The target is the bacterial FAD assembly factor SdhE: MTTEAELNRLKWQCRRGMLELDLFLQNFLEGSYNKLPQKDQGLFAELLSNTDQDLYAWLTGQEEPSNEAFKRMVKLIRQQPKTIF

The starting antibody Fv, with each chain numbered sequentially, is: VH: DVQLQESGPSLVKPSQTLSLTCSVTGDSVSKQIWSWIRKFPGNRLEYMGFVLQNGIIHYNPSLKSRISITRDTSKNQYYLDLNSVTTEDTATYYCANSSGSYWGQGTLVTVSA VL: DIVLTQSPATLSVTPGNSVSLSCRASQSVRNYLHWYQQKSHESPRLLIKYASTLLSGIPSRFSGSGSGTDFTLSINSVETEDFGMYFCQQMSGSGLTFGGGTKLEIK

Predicted starting complex, target first:
Amino acid sequence: MTTEAELNRLKWQCRRGMLELDLFLQNFLEGSYNKLPQKDQGLFAELLSNTDQDLYAWLTGQEEPSNEAFKRMVKLIRQQPKTIF
Amino acid sequence: DVQLQESGPSLVKPSQTLSLTCSVTGDSVSKQIWSWIRKFPGNRLEYMGFVLQNGIIHYNPSLKSRISITRDTSKNQYYLDLNSVTTEDTATYYCANSSGSYWGQGTLVTVSA
Amino acid sequence: DIVLTQSPATLSVTPGNSVSLSCRASQSVRNYLHWYQQKSHESPRLLIKYASTLLSGIPSRFSGSGSGTDFTLSINSVETEDFGMYFCQQMSGSGLTFGGGTKLEIK
Repeated sequence: MTTEAELNRLKWQCRRGMLELDLFLQNFLEGSYNKLPQKDQGLFAELLSNTDQDLYAWLTGQEEPSNEAFKRMVKLIRQQPKTIF
Repeated sequence: DVQLQESGPSLVKPSQTLSLTCSVTGDSVSKQIWSWIRKFPGNRLEYMGFVLQNGIIHYNPSLKSRISITRDTSKNQYYLDLNSVTTEDTATYYCANSSGSYWGQGTLVTVSA
Repeated sequence: DIVLTQSPATLSVTPGNSVSLSCRASQSVRNYLHWYQQKSHESPRLLIKYASTLLSGIPSRFSGSGSGTDFTLSINSVETEDFGMYFCQQMSGSGLTFGGGTKLEIK
């Protein structure tokens, strides 16, 4: 369960100050995060502890994470648009 | 070995729409962030816009009333449309990925009556 | 828009000497600042990302430094293939802009 305080913290953590990264992360948080299983919500939060440079390289497709869970999460973020519902 | 190739007209009349195609080989157009950049006479570079893998688009605010970027995954291409051009839009147009590691060779488009 | 001011506009150098190129941002871009080289009739080539990270395959005589608003590209012992245009680019959350460029030419 994600409280409003937890969601606000995640919103802050998704503001990296890099345009493409902010668009990916904020769109995913707003449109997809709440629909994830709780395990995957935790994985997204853990992903945000990585550096901006790593996240950018992964989300742009320049590199892949060595961690298989992060690899799956990054792929999900790259492919999940904001939900229309 | 990703390669990008711009194609389209080299001459466009004022008030018309400038339309360019970027053909991508060596990777899927859905797997990177793709952008358009132009270089004016006098060596000034301008970012025009980009499309994320998930389809979210960002446009340079100075162009947002006139610009459209789209892509076609079945043709492995993405496109630039710039409406209502003037002679000020004369430039070399590049397609590129946003990380800057892949660039097309550029295509000069002249806007002239 | 964040304005990137590059100086000098033209820099003449004898091969073997070292140079520094300046890029100054009108407001902080943290380290989201990249350097490109563009030779005549070529597409831009990324040299340095995030102010100081040298791309694989770029000669070690190139280096970058700075953060916030002041950034420097340094070339130790310039070689003849280094002549051309150099651009800084920022990619902060307010938009993407390029500097006006520095032309590096033979003295």

All structures and binding outcomes here are computed predictions, not measurements.

The first design, VH N54W, ranks worse than its parent, the starting Fv. In CDR-H2, the asparagine rests against target F24 and forms a main-chain hydrogen bond with target R78, whereas tryptophan simply lies against R78. Nearby residues gain contacts with the target's C-terminal tail, but VH L52 loses target L23 and VH Q53 loses its hydrogen bond to the target L59 backbone. The bulky ring probably displaces the loop.

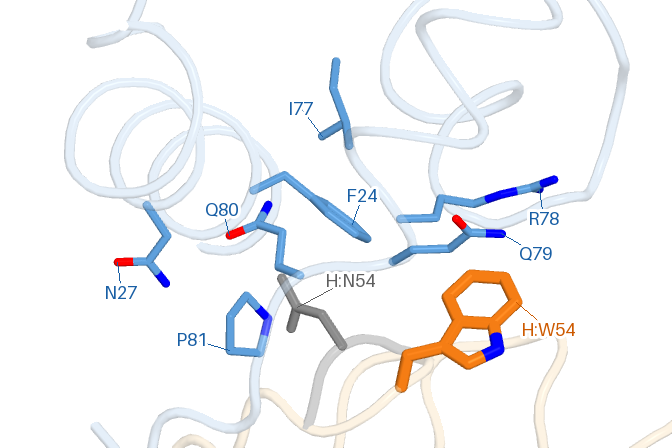
VH N54W is shown near target F24 and R78, with the old side chain in gray, the new one in orange and target residues in blue. These views use one predicted model apiece and draw its polar contacts as dashes; a bond that most other predictions lack is treated as absent in the text.

VH S98M, in CDR-H3, is predicted to be damaging. Serine only grazes target E20 and Y56, while methionine presses against E20. That gain appears to crowd the neighbours: VH F50 loses target E20, VH I33 loses target F24, and the bond from VH Q53 to target L59 disappears.

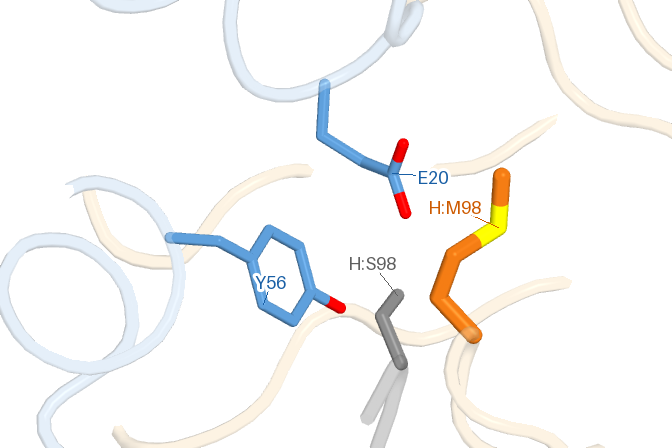
VH S98M is shown with target E20 and Y56.

With VH L52P, the design ranks far worse. The CDR-H2 leucine covers E20, L23 and F24 on a target helix. The proline variant cannot be placed reliably on the target, so its contacts are unknown. Proline may both remove hydrophobic reach and distort the loop backbone.

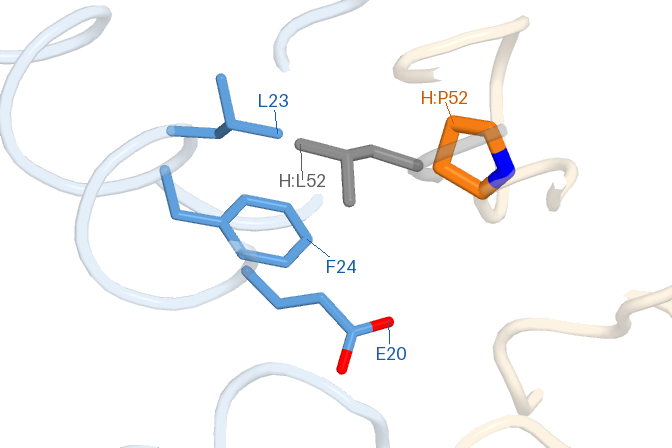
VH L52P is shown with target E20, L23 and F24.

The swap VH N54S is predicted to be tolerated, ranking about level with the parent, which is retained. Serine keeps the main-chain bond to target R78 and touches target Q80, while VH Q53 takes over the contact with target F24. A small polar side chain thus seems to fit where tryptophan does not.

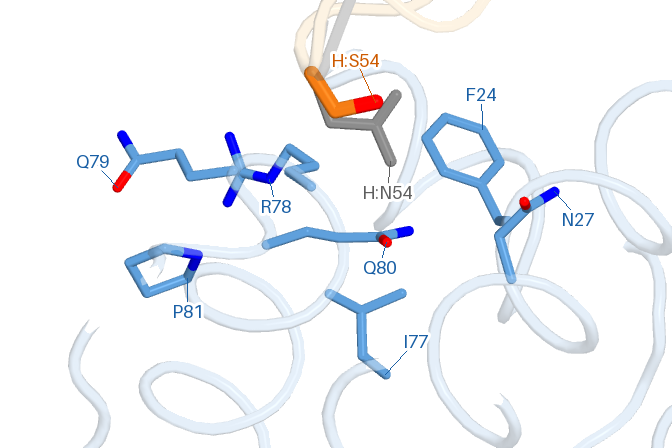
VH N54S is shown among target F24, R78 and Q80.

A worse ranking follows VH Q53F in CDR-H2. Glutamine touches target R78 and hydrogen-bonds to the backbone of target L59. Phenylalanine contacts target F24, L59 and R78, but its ring cannot supply that bond, and VH L52 loses target L23. New hydrogen bonds from VH K31 to target R78 and from VH S98 to target E20 apparently do not compensate.

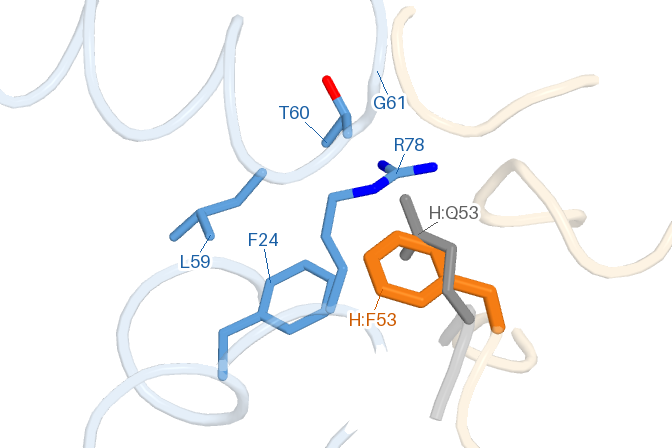
VH Q53F is shown beside target F24, L59 and R78.

VH S99A ranks better and becomes the parent. The CDR-H3 serine leans against target Y56; with alanine, the backbone hydrogen-bonds to Y56 and the residue also meets target Q62. Because the new bond uses the main chain, removing the hydroxyl probably helps by letting the loop settle more favorably.

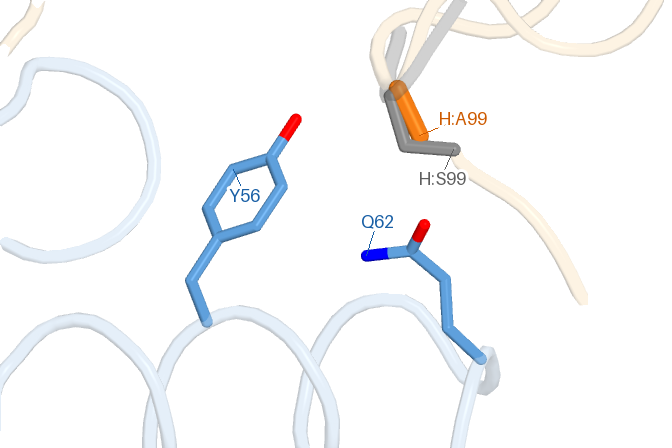
VH S99A is shown with target Y56 and Q62.

On this parent, VH I56A is predicted to be severely damaging. The CDR-H2 isoleucine sits against target N27, which alanine scarcely reaches, and the only gain is a contact between VH N54 and target Q80. Side-chain bulk seems necessary to cover this stretch of helix, although the contact changes look modest for so large a drop.

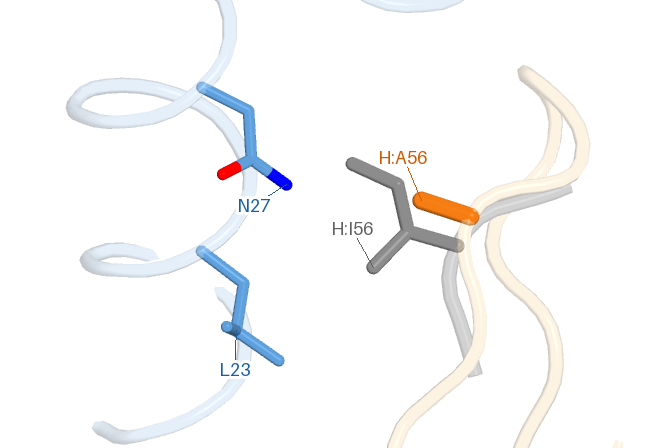
VH I56A is shown with target L23 and N27.

The design carrying VH F50R ranks far worse. Phenylalanine, in CDR-H2, spans target L19, E20 and L23. Arginine forms a salt bridge with E20 but leaves both leucines, and VL M91 loses its main-chain bond to target L19. Although VH I56 picks up target L23, charge pairing appears to be a poor substitute for an aromatic ring on this largely hydrophobic patch.

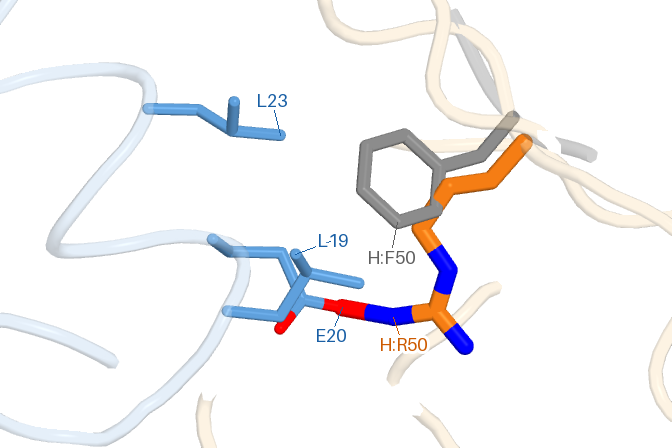
VH F50R is shown with target L19, E20 and L23.

VH L52Y is predicted to be highly damaging. In the current parent, leucine contacts target L23 and F24. Tyrosine keeps F24, touches target E20 and hydrogen-bonds to its backbone, but gives up L23. Despite some gains nearby, VH F50 also loses target L23, VH H58 loses target L19 and VH I33 loses target E20. As with proline, the likely problem is a shape that fits the helix less well than leucine does.

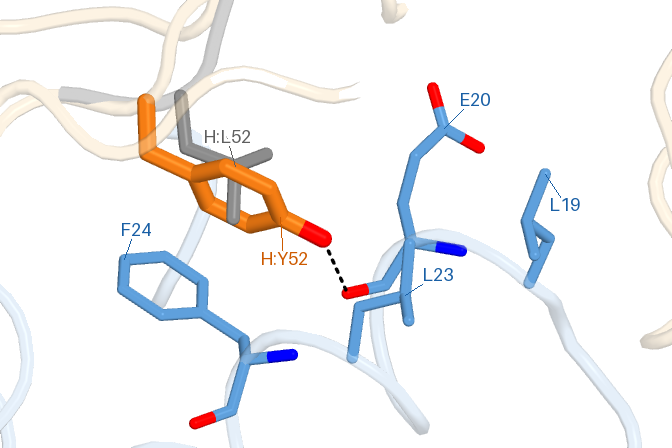
VH L52Y is shown alongside target L19, E20, L23 and F24.

In CDR-L3, VL L96H is predicted to be advantageous and is carried forward. Leucine touches only target L19; histidine preserves that contact and adds a hydrogen bond to target E20. Elsewhere, VH L52 regains target E20 and VH N54 loses its main-chain bond to target R78. The benefit plausibly comes from giving the glutamate a polar partner while the adjacent leucines stay covered.

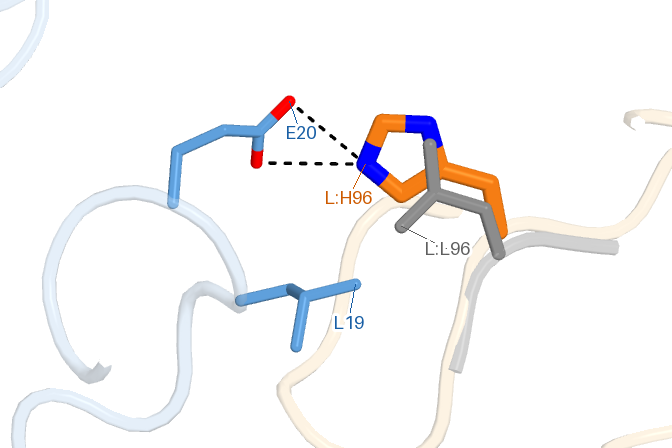
VL L96H is shown with target L19 and E20.

At the same position, VL H96Q leaves the ranking essentially unchanged, and histidine stays. Glutamine retains the hydrogen bond to target E20 but not the contact with target L19. Comparing leucine, histidine and glutamine suggests that the bond is the more valuable interaction here.

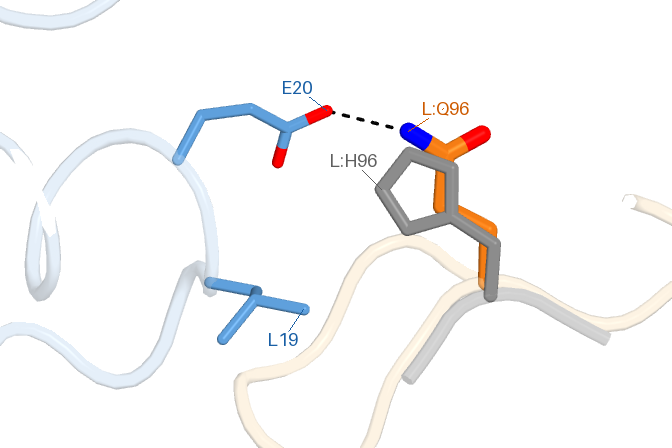
VL H96Q is shown with target L19 and E20.

The CDR-H1 swap VH I33V ranks better, giving a new parent. Valine keeps isoleucine's contacts with target F24 and T60 but withdraws from target E20, and VH N97 gains a hydrogen bond to target Q62. The shorter side chain may ease crowding around the charged glutamate while preserving the useful hydrophobic contact.

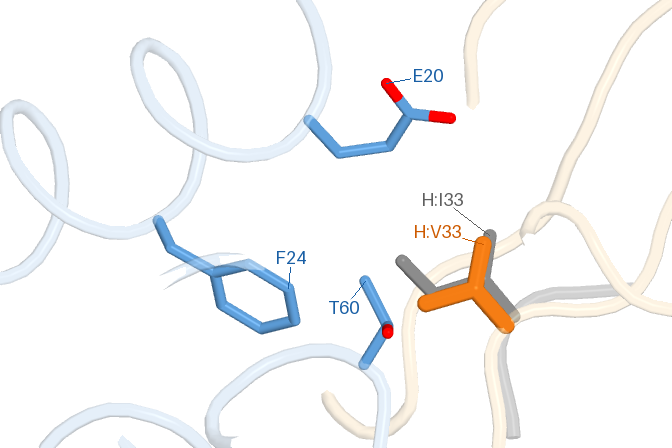
VH I33V is shown near target E20, F24 and T60.

VL Y50N is predicted to be neutral and is not adopted. The CDR-L2 tyrosine lies against target M18 and Q53, whereas asparagine reaches only Q53. Hydrogen bonds appear from VL N31 to target Q53 and from VH Q32 to the target G61 backbone, while that from VH N97 to target Q62 is lost. These changes may offset one another, leaving the ring dispensable.

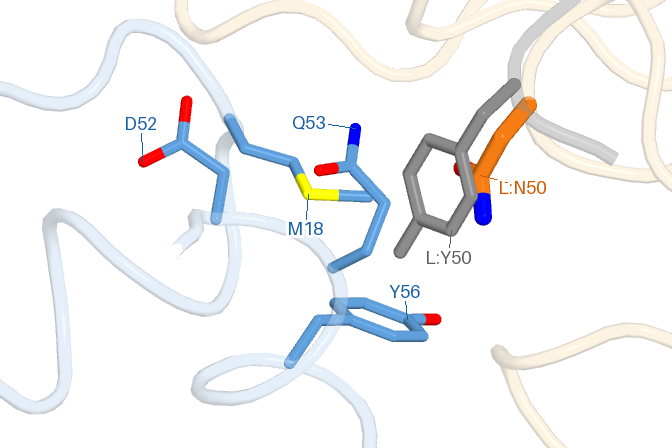
VL Y50N is shown with target M18, D52, Q53 and Y56.

With VH S101D in CDR-H3, the design ranks about the same, so the parent stands. Serine hydrogen-bonds to target Q62, which aspartate only brushes, and the backbone bond from VH A99 to target Y56 also goes. The contacts do not explain why these losses are tolerated, and they caution against crediting the earlier alanine gain to that bond alone.

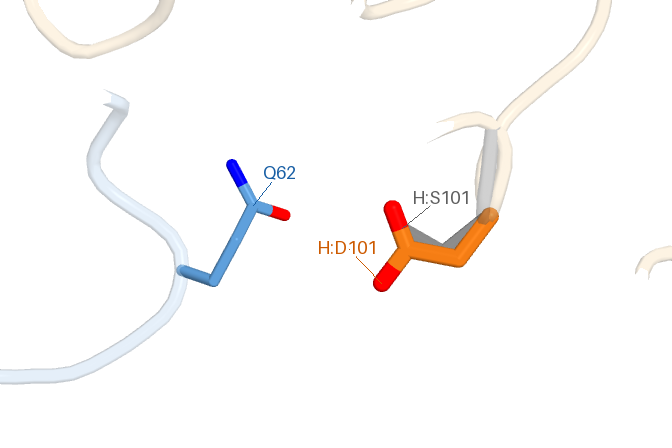
VH S101D is shown beside target Q62.

VH N54E ranks worse than the parent. Asparagine at this stage hydrogen-bonds to the backbone of target Q80; glutamate, whose charged side chain cannot donate such a bond, makes only marginal contact with target K82. The CDR-H1 backbone gains bonds to target R78 and T60, but VH L52 loses target E20, VH I56 loses target K82 and VH Q53 loses its bond to target L59. Like tryptophan, glutamate may be too large to leave CDR-H2 undisturbed.

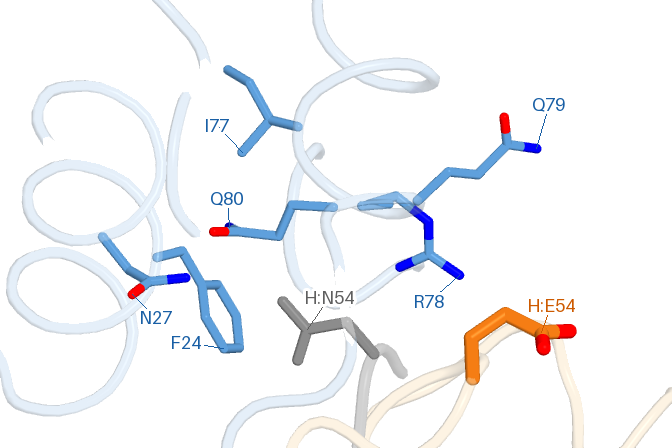
VH N54E is shown among target F24, R78 and Q80.

The best design combines VH I33V/S99A with VL L96H. It ranks far better than the starting Fv, and its interface is predicted with confidence.

Its sequence is: VH: DVQLQESGPSLVKPSQTLSLTCSVTGDSVSKQVWSWIRKFPGNRLEYMGFVLQNGIIHYNPSLKSRISITRDTSKNQYYLDLNSVTTEDTATYYCANSAGSYWGQGTLVTVSA VL: DIVLTQSPATLSVTPGNSVSLSCRASQSVRNYLHWYQQKSHESPRLLIKYASTLLSGIPSRFSGSGSGTDFTLSINSVETEDFGMYFCQQMSGSGHTFGGGTKLEIK

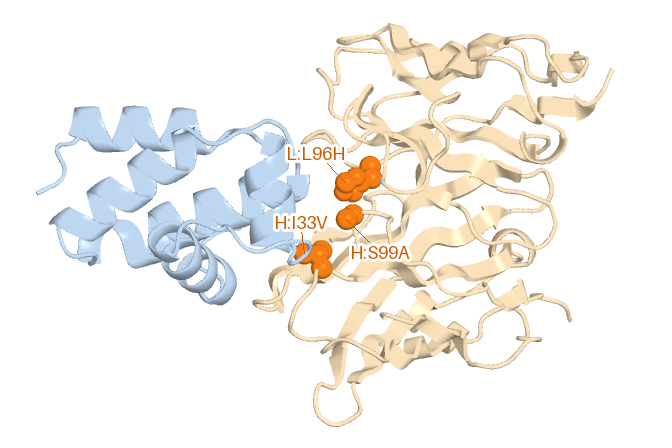
The whole final complex is shown with the target in pale blue, the binder in pale orange and the side chains that differ from the start as orange spheres.

Overall, the predictions favor closely fitted hydrophobic cover over the SdhE helix from L19 to N27: phenylalanine at VH 50, leucine at VH 52, the bulk of isoleucine at VH 56 and the more compact valine at VH 33. Target E20, within this patch, is best served by a hydrogen-bond donor such as histidine or glutamine at VL 96, with VH S98 as another partner. VH 53 favors glutamine, whose bond to the target L59 backbone is missing in several designs that rank worse. VH 54 suits a small polar residue, and VH 99 favors alanine beside target Y56 and Q62.

VL R30, Y32, M91 and G93 together engage the target's R16 to M18 loop, D52 and Y56, but their preferences are untested. VL 50 accepts asparagine and VH 101 accepts aspartate. The swaps to avoid are proline or tyrosine at VH 52, truncation to alanine at VH 56, larger side chains at VH 54 or VH 98, phenylalanine at VH 53, and arginine at VH 50, where a salt bridge comes at the expense of hydrophobic contact.